# Designing a minibinder against the phosphocarrier protein HPr

A single histidine distinguishes the surface of HPr, carrying the phosphoryl group that this protein relays during bacterial sugar uptake. The target here was phosphocarrier protein HPr from Eubacterium, and the starting design was a helical minibinder of 92 residues that lay across that histidine and its neighbours.

Target sequence: MKSFKHNIKDELGLHARPASVLATEAKKYSSKITVTANDKTVDGASMIGLMTMALKHGQEITINIEGDDEDNAYAGLQALCQESV

Starting binder sequence: SRLVEELKEAAKRGDIKRMKRLAKELMKMMMEMESPEERRRIIREIENLAREKEREGRGKLAYLLDALVAAAIEGPSEKTLEFVLEIFEKFQ

Predicted starting complex, target first:
């Protein structure tokens, strides 16, 4: 299991564009990917799940990754978040 | 569609309560829709509206419209309808 924290950079929060980007990347991996914020955990591959949290600019999220390709998912999701979330 | 035009008018006025009612009607219509092409057309119109509100600096309205887009893309259902209504409640 691997995890990392990220602070949302998008001024509109985790809205459809960054949520779509994150969910699409998460779908590339066989690992189970979840996002935790505000004491709630949602499926990281679910765009509507991500948006349900209504997260704002600057809020911290935790990305949780567990699976056979978790090392690849960790690297890919970390880079994606730094660039686009 | 008539519902999309009404949604555009409600968004122009910032009428979130009316947008919520129209979003519910649109989701129900899309749940019964048999044409994937027509559904994609409706989604694209709502997405264009969301981008318009984003460009205008109306981030709250853009977020609400994007929630509707996200629900429709994932698949119109009672579950995704509940998601849409929950998001609208958080922004009222």
């Amino acid at each position: 299991m691997k995890s990392f924290k990220h602070n949302i950079k998008d001024e509109l929060g985790l809205h459809a564009r960054p949520a779509s980007v994150l969910a699409t990347e998460a779908k590339k991996y066989s690992s189970k990917i979840t996002v935790t914020a505000n004491d709630k955990t949602v499926d990281g591959a679910s765009m509507i799940g991500l948006m349900t949290m209504a997260l704002k600019h600057g809020q911290e999220i935790t990305i949780n990754i567990e699976g056979d390709d978790e090392d690849n998912a960790y690297a890919g999701l970390q880079a994606l978040c730094q660039e686009s979330v | 569609s008539r519902l999309v035009e009404e949604l555009k008018e409600a968004a122009k006025r910032g009428d979130i309560k009316r947008m919520k009612r129209l979003a519910k009607e649109l989701m129900k219509m899309m749940m019964e829709m048999e044409s994937p092409e027509e559904r994609r057309r409706i989604i694209r119109e709502i997405e264009n509206l969301a981008r318009e509100k984003e460009r205008e600096g109306r981030g709250k309205l853009a977020y609400l419209l994007d929630a509707l887009v996200a629900a429709a893309i994932e698949g119109p259902s009672e579950k995704t309808l509940e998601f849409v209504l929950e998001i609208f409640e958080k922004f009222q």

All structures and binding effects described here were computed, and none was measured. In the starting model, binder helices 3, 4 and 5 faced the region around the target's His15 and a largely nonpolar helical patch that included Met47, Ile48, Met51 and Thr52. Each trial made one substitution in the template, meaning the best binder design up to that point.

## Trial 1: Ala62Ser

Ala62, on binder helix 4, had no lasting contact with the target. Relative to the template, Ala62Ser made the predicted interaction weaker, and the variant could not be placed reliably on HPr. The contacts offered no explanation, although serine generally favours a helix less than alanine does.

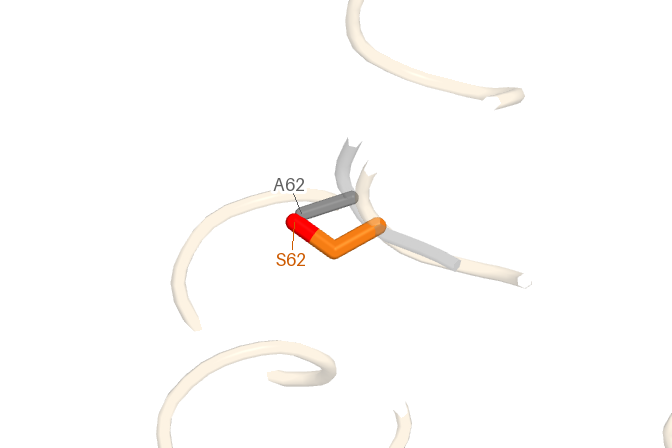
Ala62Ser, with no target residue near enough to draw; close-ups show the old side chain in gray, the new one in orange and target residues in blue. In every panel, a dashed line is a polar contact in that particular model; the text goes by what most predictions agree on, which may be fewer bonds.

## Trial 2: Glu54Lys

Glu54, on binder helix 3, rested against the target's Leu12 and formed a salt bridge with its Arg17. On this prediction, Glu54Lys would weaken binding. No dependable bound arrangement emerged, probably because reversing the charge turned an attraction to Arg17 into a repulsion.

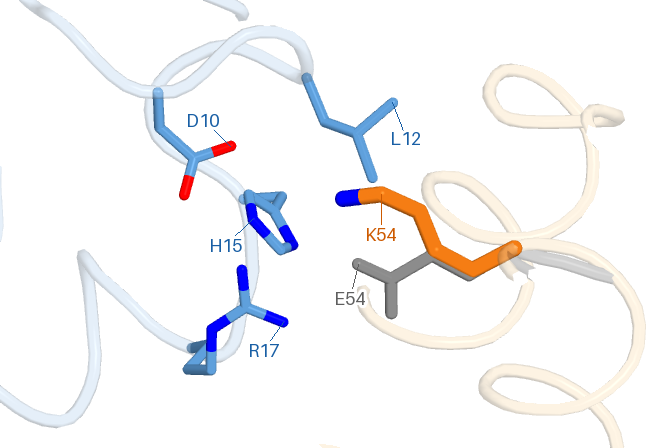
Glu54Lys overlaid on the template's pose, with target Asp10, Leu12, His15 and Arg17.

## Trial 3: Lys90Trp

Lys90, on binder helix 5, hydrogen-bonded to the backbone of target Thr52 but lay near the like charge of target Lys40. The Lys90Trp variant was predicted to bind less strongly, so the starting design remained the template. The variant's placement was uncertain. Losing the hydrogen bond or accommodating a bulky ring may have outweighed any relief from repulsion.

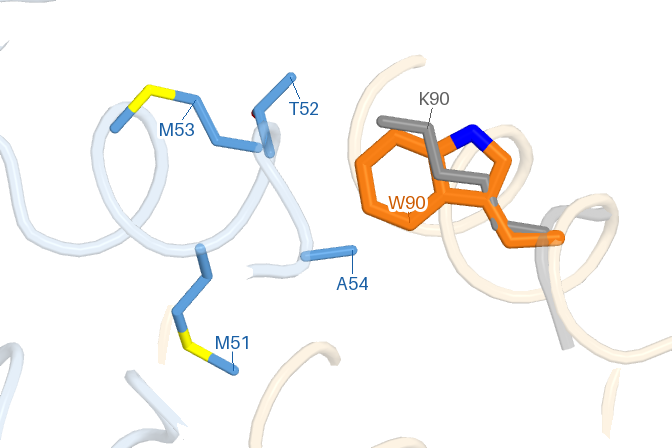
Lys90Trp overlaid on the template's pose, with target Met51, Thr52, Met53 and Ala54.

## Trial 4: Phe83His

Phe83, on binder helix 5, lay against the target's Ile48, Met51 and Thr52. The computed binding call for Phe83His was a large gain, and the variant became the template.

His83 kept Ile48 and Thr52 but no longer reached Met51. On binder helix 4, Ala70 and Ala71 now met Ile48, while Glu74 left it and hydrogen-bonded to target Ser46. Binder Glu54 lost touch with target Leu12. Removing the large phenyl ring may have let helix 4 settle more favourably around Ile48.

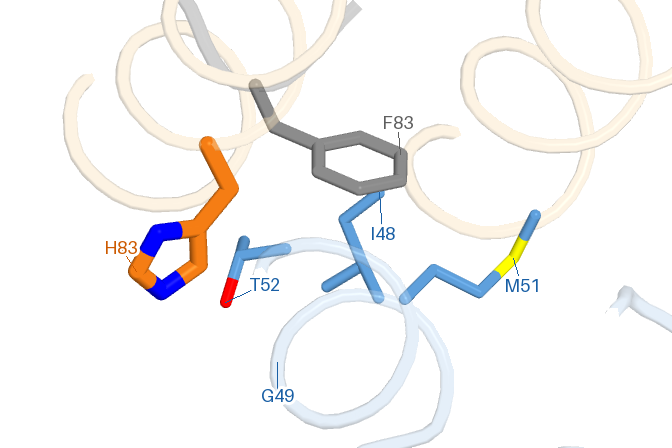
Phe83His beside target Ile48, Gly49, Met51 and Thr52.

## Trial 5: Ala70Gln

The methyl group of Ala70, on binder helix 4, touched target Met47 and Ile48. Predicted affinity after Ala70Gln stood below that of the template. Glutamine reached the same residues, and binder Glu74 gained packing and a backbone hydrogen bond at Ile48, but binder Glu86 came away from target Thr52. A long polar side chain probably fitted this close, greasy spot poorly.

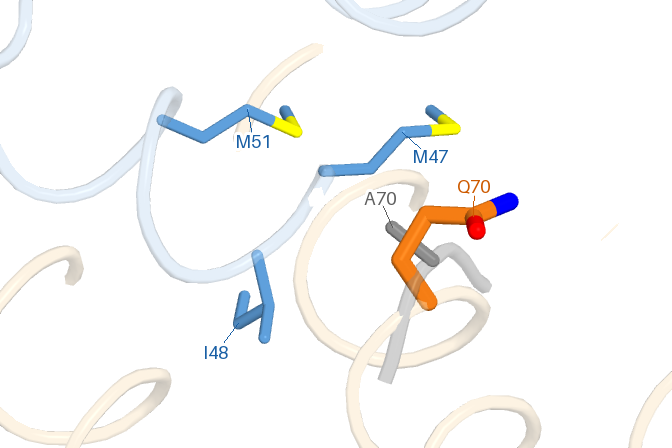
Ala70Gln beside target Met47, Ile48 and Met51.

## Trial 6: Ala70Ile

Ala70Ile put a larger nonpolar side chain where alanine met target Met47 and Ile48. Against the template, the variant lost on predicted affinity. Ile70 kept those partners and added target Ala16, and further packing appeared elsewhere, but binder Glu74 lost its hydrogen bond to target Ser46. Since polar and nonpolar replacements both fared worse, size was the likelier problem.

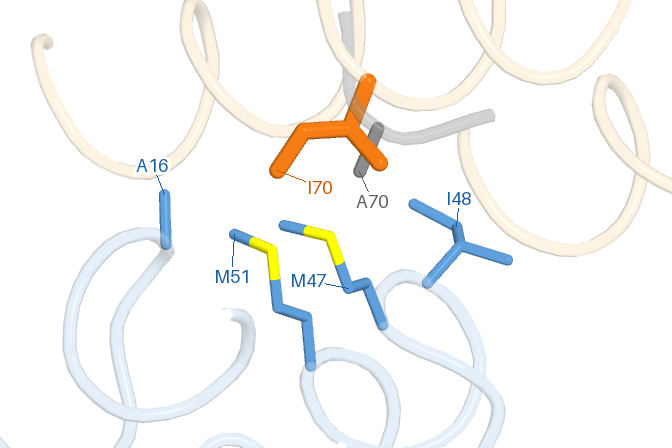
Ala70Ile beside target Ala16, Met47, Ile48 and Met51.

## Trial 7: Glu74Phe

Glu74, on binder helix 4, leaned on target Ser46 and hydrogen-bonded to it. Glu74Phe made the modelled interaction far weaker than the template's, leaving no trustworthy pose. A carboxylate is a good partner for a serine hydroxyl, and the phenyl ring presumably could not stand in for it.

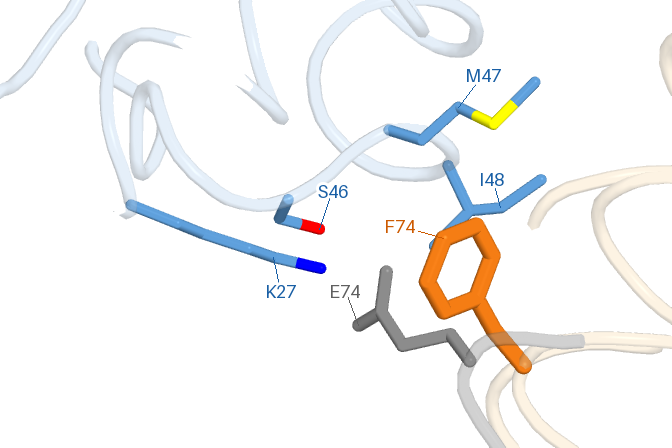
Glu74Phe beside target Lys27, Ser46, Met47 and Ile48.

## Trial 8: Ile87Val

Ile87, on binder helix 5, contacted target Met51 and Thr52. By this prediction, Ile87Val would strengthen binding, and it was carried forward. Valine retained only Thr52, but binder Val84 reached target Ile48, and binder Lys90 settled against target Thr52 and Met53. Trimming one carbon may have let the rest of the helix sit closer.

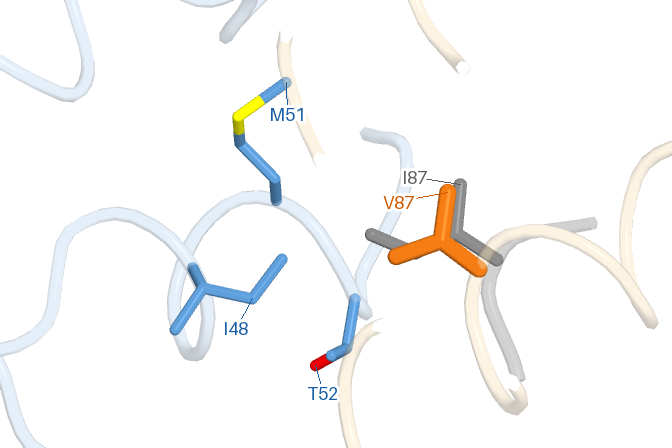
Ile87Val beside target Ile48, Met51 and Thr52.

## Trial 9: Gly59His

Gly59, on binder helix 4, made no persistent contact with HPr. The Gly59His variant was expected to bind more strongly and became the template, which now also held His83 and Val87.

His59 lay against target Leu12. Binder Tyr63 gained a hydrogen bond to the backbone of target Leu14, and binder Ala67 and Lys90 met target Met51 and Ala54 respectively, although Val84 lost Ile48. Covering the leucine probably helped, and replacing a flexible glycine may also have steadied the helix.

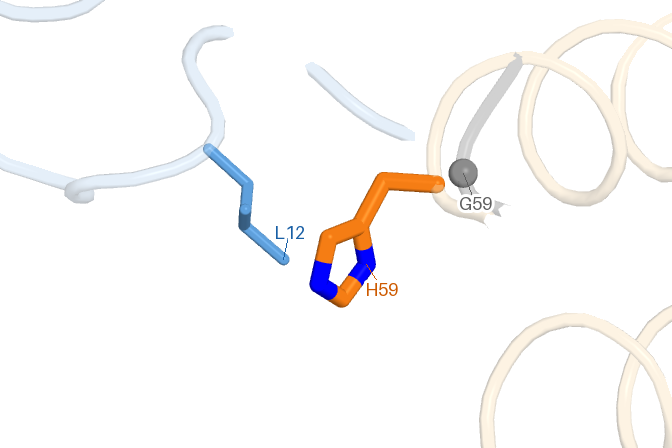
Gly59His beside target Leu12.

## Trial 10: His83Leu

Binder His83 sat against target Ile48 and Thr52. The computed call for His83Leu was essentially no change in binding, so histidine stayed. Leucine made the same contacts, while binder Lys90 slipped off target Ala54. The polar ring of histidine was apparently dispensable.

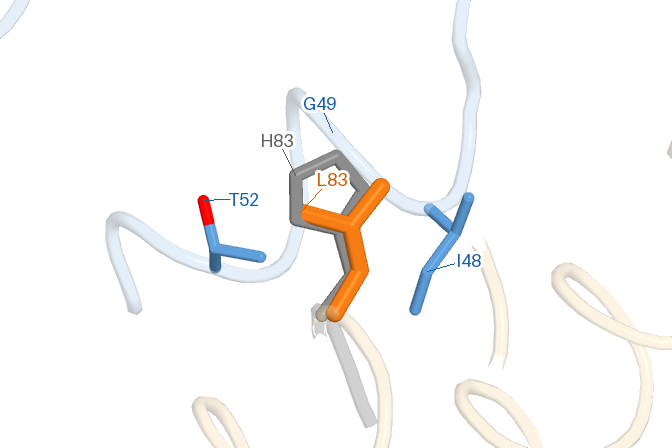
His83Leu beside target Ile48, Gly49 and Thr52.

## Trial 11: Ala67Ser

Ala67, on binder helix 4, touched target Met51. Modelled affinity after Ala67Ser stood about level with that of the template, which was retained. Serine also touched Met51, suggesting that an added hydroxyl was small enough to fit but brought no benefit.

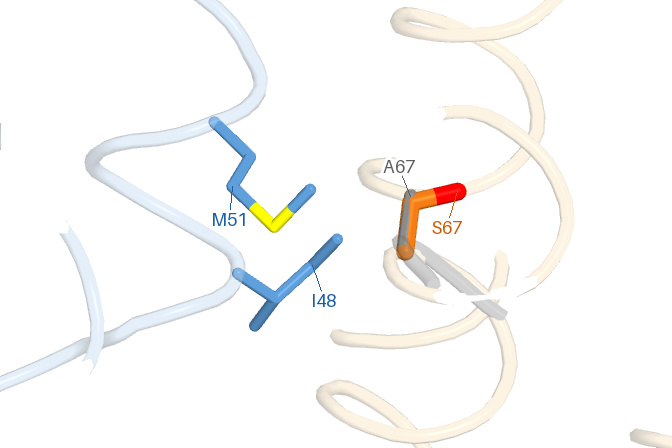
Ala67Ser beside target Ile48 and Met51.

## Trial 12: Tyr63Lys

Tyr63, on binder helix 4, lay against target His15 and Met51 and hydrogen-bonded to the backbones of Leu14 and Met51. Against the template, Tyr63Lys lost heavily on predicted affinity. The binder had no well-defined position on HPr. A flexible, charged lysine probably could not reproduce the way tyrosine's ring and hydroxyl bridged the two regions of the site.

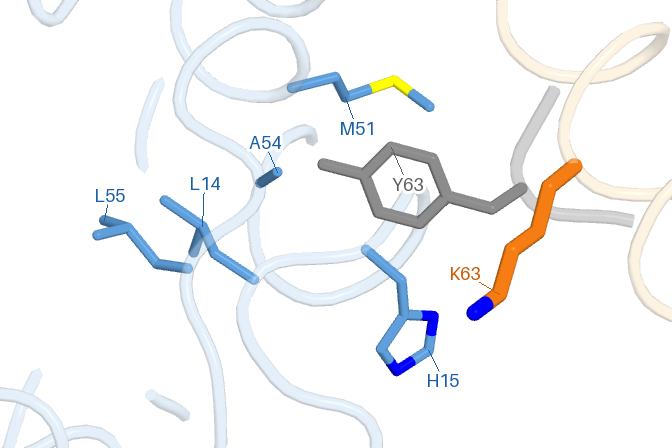
Tyr63Lys beside target Leu14, His15, Met51, Ala54 and Leu55.

## Trial 13: Ala67Met

Ala67Met lengthened the small binder side chain that rested on target Met51. Relative to the template, it made the computed interaction much weaker.

Met67 reached target Ile48 as well as Met51, but the binder shifted. Despite new contacts with target Met47 and Leu12 elsewhere, binder His59 left Leu12, and Tyr63 lost both His15 and its hydrogen bond to Leu14. Given that serine was tolerated, methionine's bulk probably pushed helix 4 out of place.

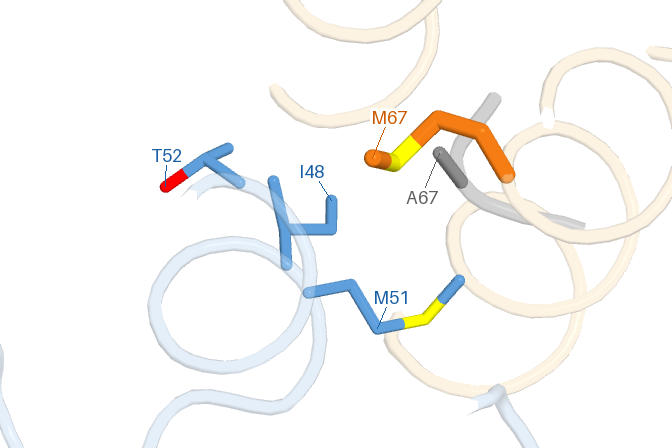
Ala67Met beside target Ile48, Met51 and Thr52.

## Trial 14: Glu74Leu

Glu74Leu replaced the binder's hydrogen-bonding partner for target Ser46 with a nonpolar residue of similar size. On this prediction, binding would be far weaker. No reliable pose was found. Leucine is smaller than phenylalanine, so the shared outcome pointed to the missing carboxylate more than to crowding.

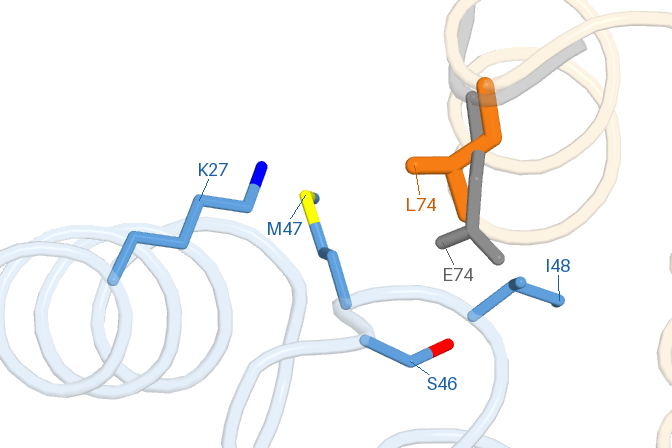
Glu74Leu overlaid on the template's pose, with target Lys27, Ser46, Met47 and Ile48.

## Trial 15: His83Ala

His83Ala removed the binder ring that contacted target Ile48 and Thr52. The variant was predicted to bind about as strongly as the template and was not adopted. Alanine kept only Ile48, and binder Phe91 lost target Ala54. That so small a residue sufficed suggested that the gain in trial 4 came mainly from removing phenylalanine.

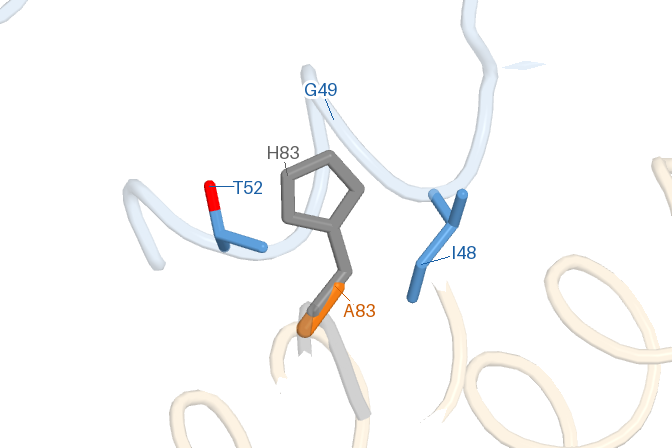
His83Ala beside target Ile48, Gly49 and Thr52.

## Trial 16: Ala71Gln

Ala71, on binder helix 4, rested on target Ile48. The modelled binding call for Ala71Gln was no appreciable change, and the template stood. Glutamine only grazed Ile48. Binder Ile73, Val84 and Val87 gained contacts with the target's nonpolar patch while Ala67 and Lys90 lost some of theirs, and these changes may have cancelled out.

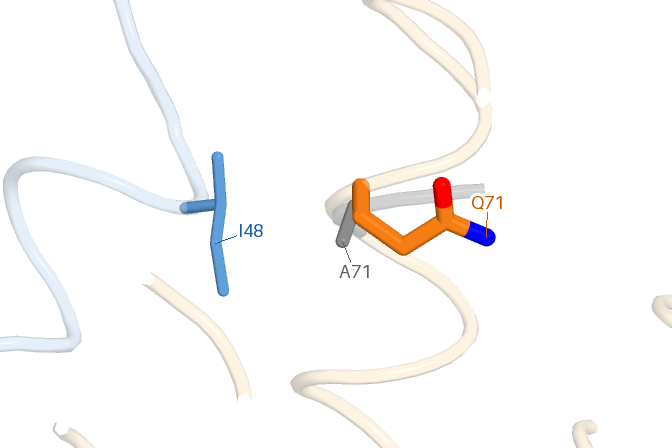
Ala71Gln beside target Ile48.

## Trial 17: Tyr63Ile

Tyr63Ile put a branched aliphatic side chain where the binder's tyrosine linked target Leu14, His15 and Met51. Expected affinity stood far below that of the template. Isoleucine still touched His15 but lost Met51 and the backbone hydrogen bonds, and binder His59 left target Leu12. Hydrophobicity alone seemed insufficient, although neither replacement at this position separated the role of the ring from that of the hydroxyl.

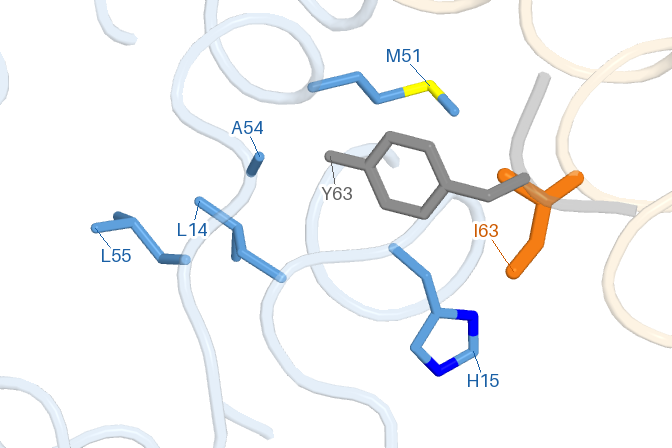
Tyr63Ile beside target Leu14, His15, Met51, Ala54 and Leu55.

## Trial 18: His83Glu

His83Glu introduced a negative charge where the binder's histidine met target Ile48 and Thr52. The variant roughly tied with the template on predicted affinity, so histidine was kept. Glutamate preserved those contacts, perhaps packing through its methylene groups while its charge stayed in water.

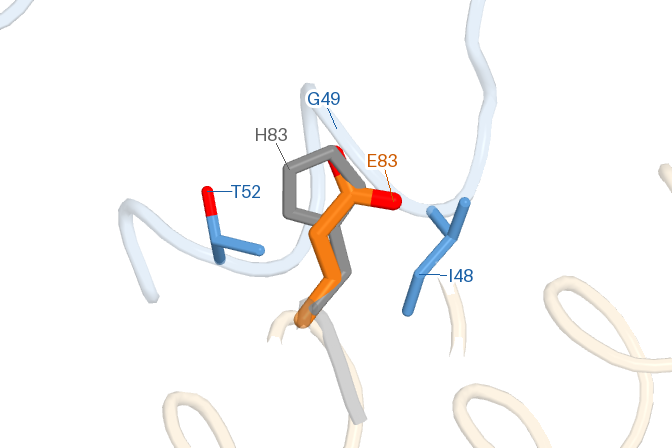
His83Glu beside target Ile48, Gly49 and Thr52.

## Trial 19: Glu74Ile

Glu74Ile exchanged the binder glutamate bonded to target Ser46 for a branched hydrocarbon. It made the predicted interaction far weaker than the template's, and the binder's placement was again unresolved. Like phenylalanine and leucine, isoleucine has no side-chain group that could accept the hydrogen bond, which was the likely common cause.

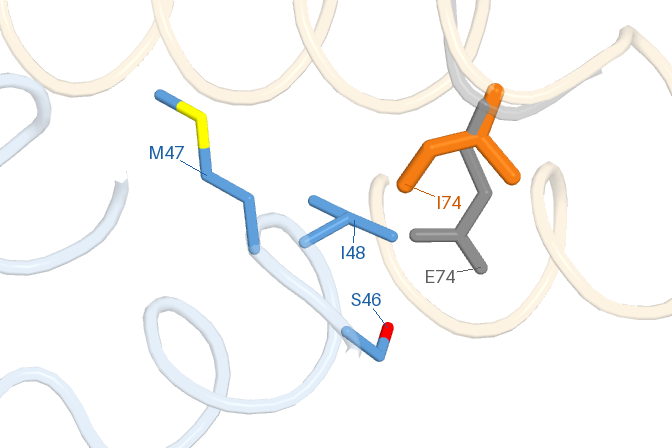
Glu74Ile overlaid on the template's pose, with target Ser46, Met47 and Ile48.

## The final design

The best design was the template established in trial 9, Gly59His + Phe83His + Ile87Val. It was predicted to bind far better than the starting design, and its interface was modelled with confidence.

Final binder sequence: SRLVEELKEAAKRGDIKRMKRLAKELMKMMMEMESPEERRRIIREIENLAREKEREGRHKLAYLLDALVAAAIEGPSEKTLEHVLEVFEKFQ

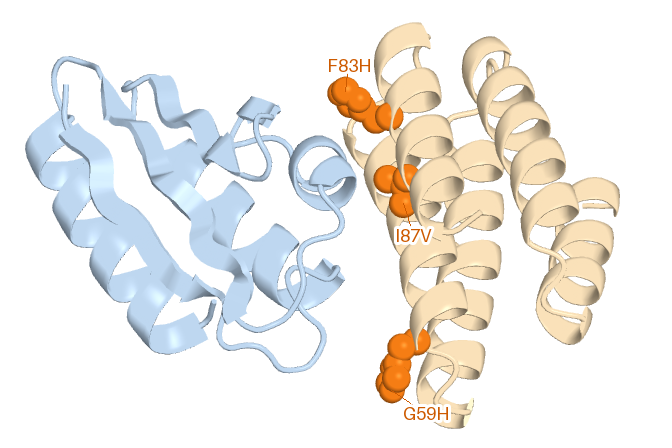
The whole final complex, with the target in pale blue, the binder in pale orange and the side chains that differ from the start as orange spheres.

## What HPr wants from a binder

The predictions favoured an interface anchored on binder helix 4 by Tyr63, which bridged target Leu14, His15 and Met51, and by Glu74, which hydrogen-bonded to target Ser46. Around these anchors, they preferred histidine to glycine at binder position 59, beside target Leu12. They also favoured keeping the acidic Glu54 opposite target Arg17, and Lys90 along target Thr52 to Ala54.

Facing the target's Met47, Ile48, Met51 and Thr52, the models favoured modest binder side chains: alanine or serine at 67, alanine at 70 and valine over isoleucine at 87. Position 71 tolerated glutamine. Position 83 accepted histidine, leucine, alanine or glutamate about equally, with only the original phenylalanine faring worse.

The changes to avoid, on these predictions, were replacing Tyr63, making position 74 nonpolar, reversing the charge at 54, adding bulk at 67, 70 or 90, and putting serine at 62. Larger side chains sometimes reached more of the nonpolar patch, but predicted binding fell when that extra contact came with the loss of an anchor's hydrogen bond.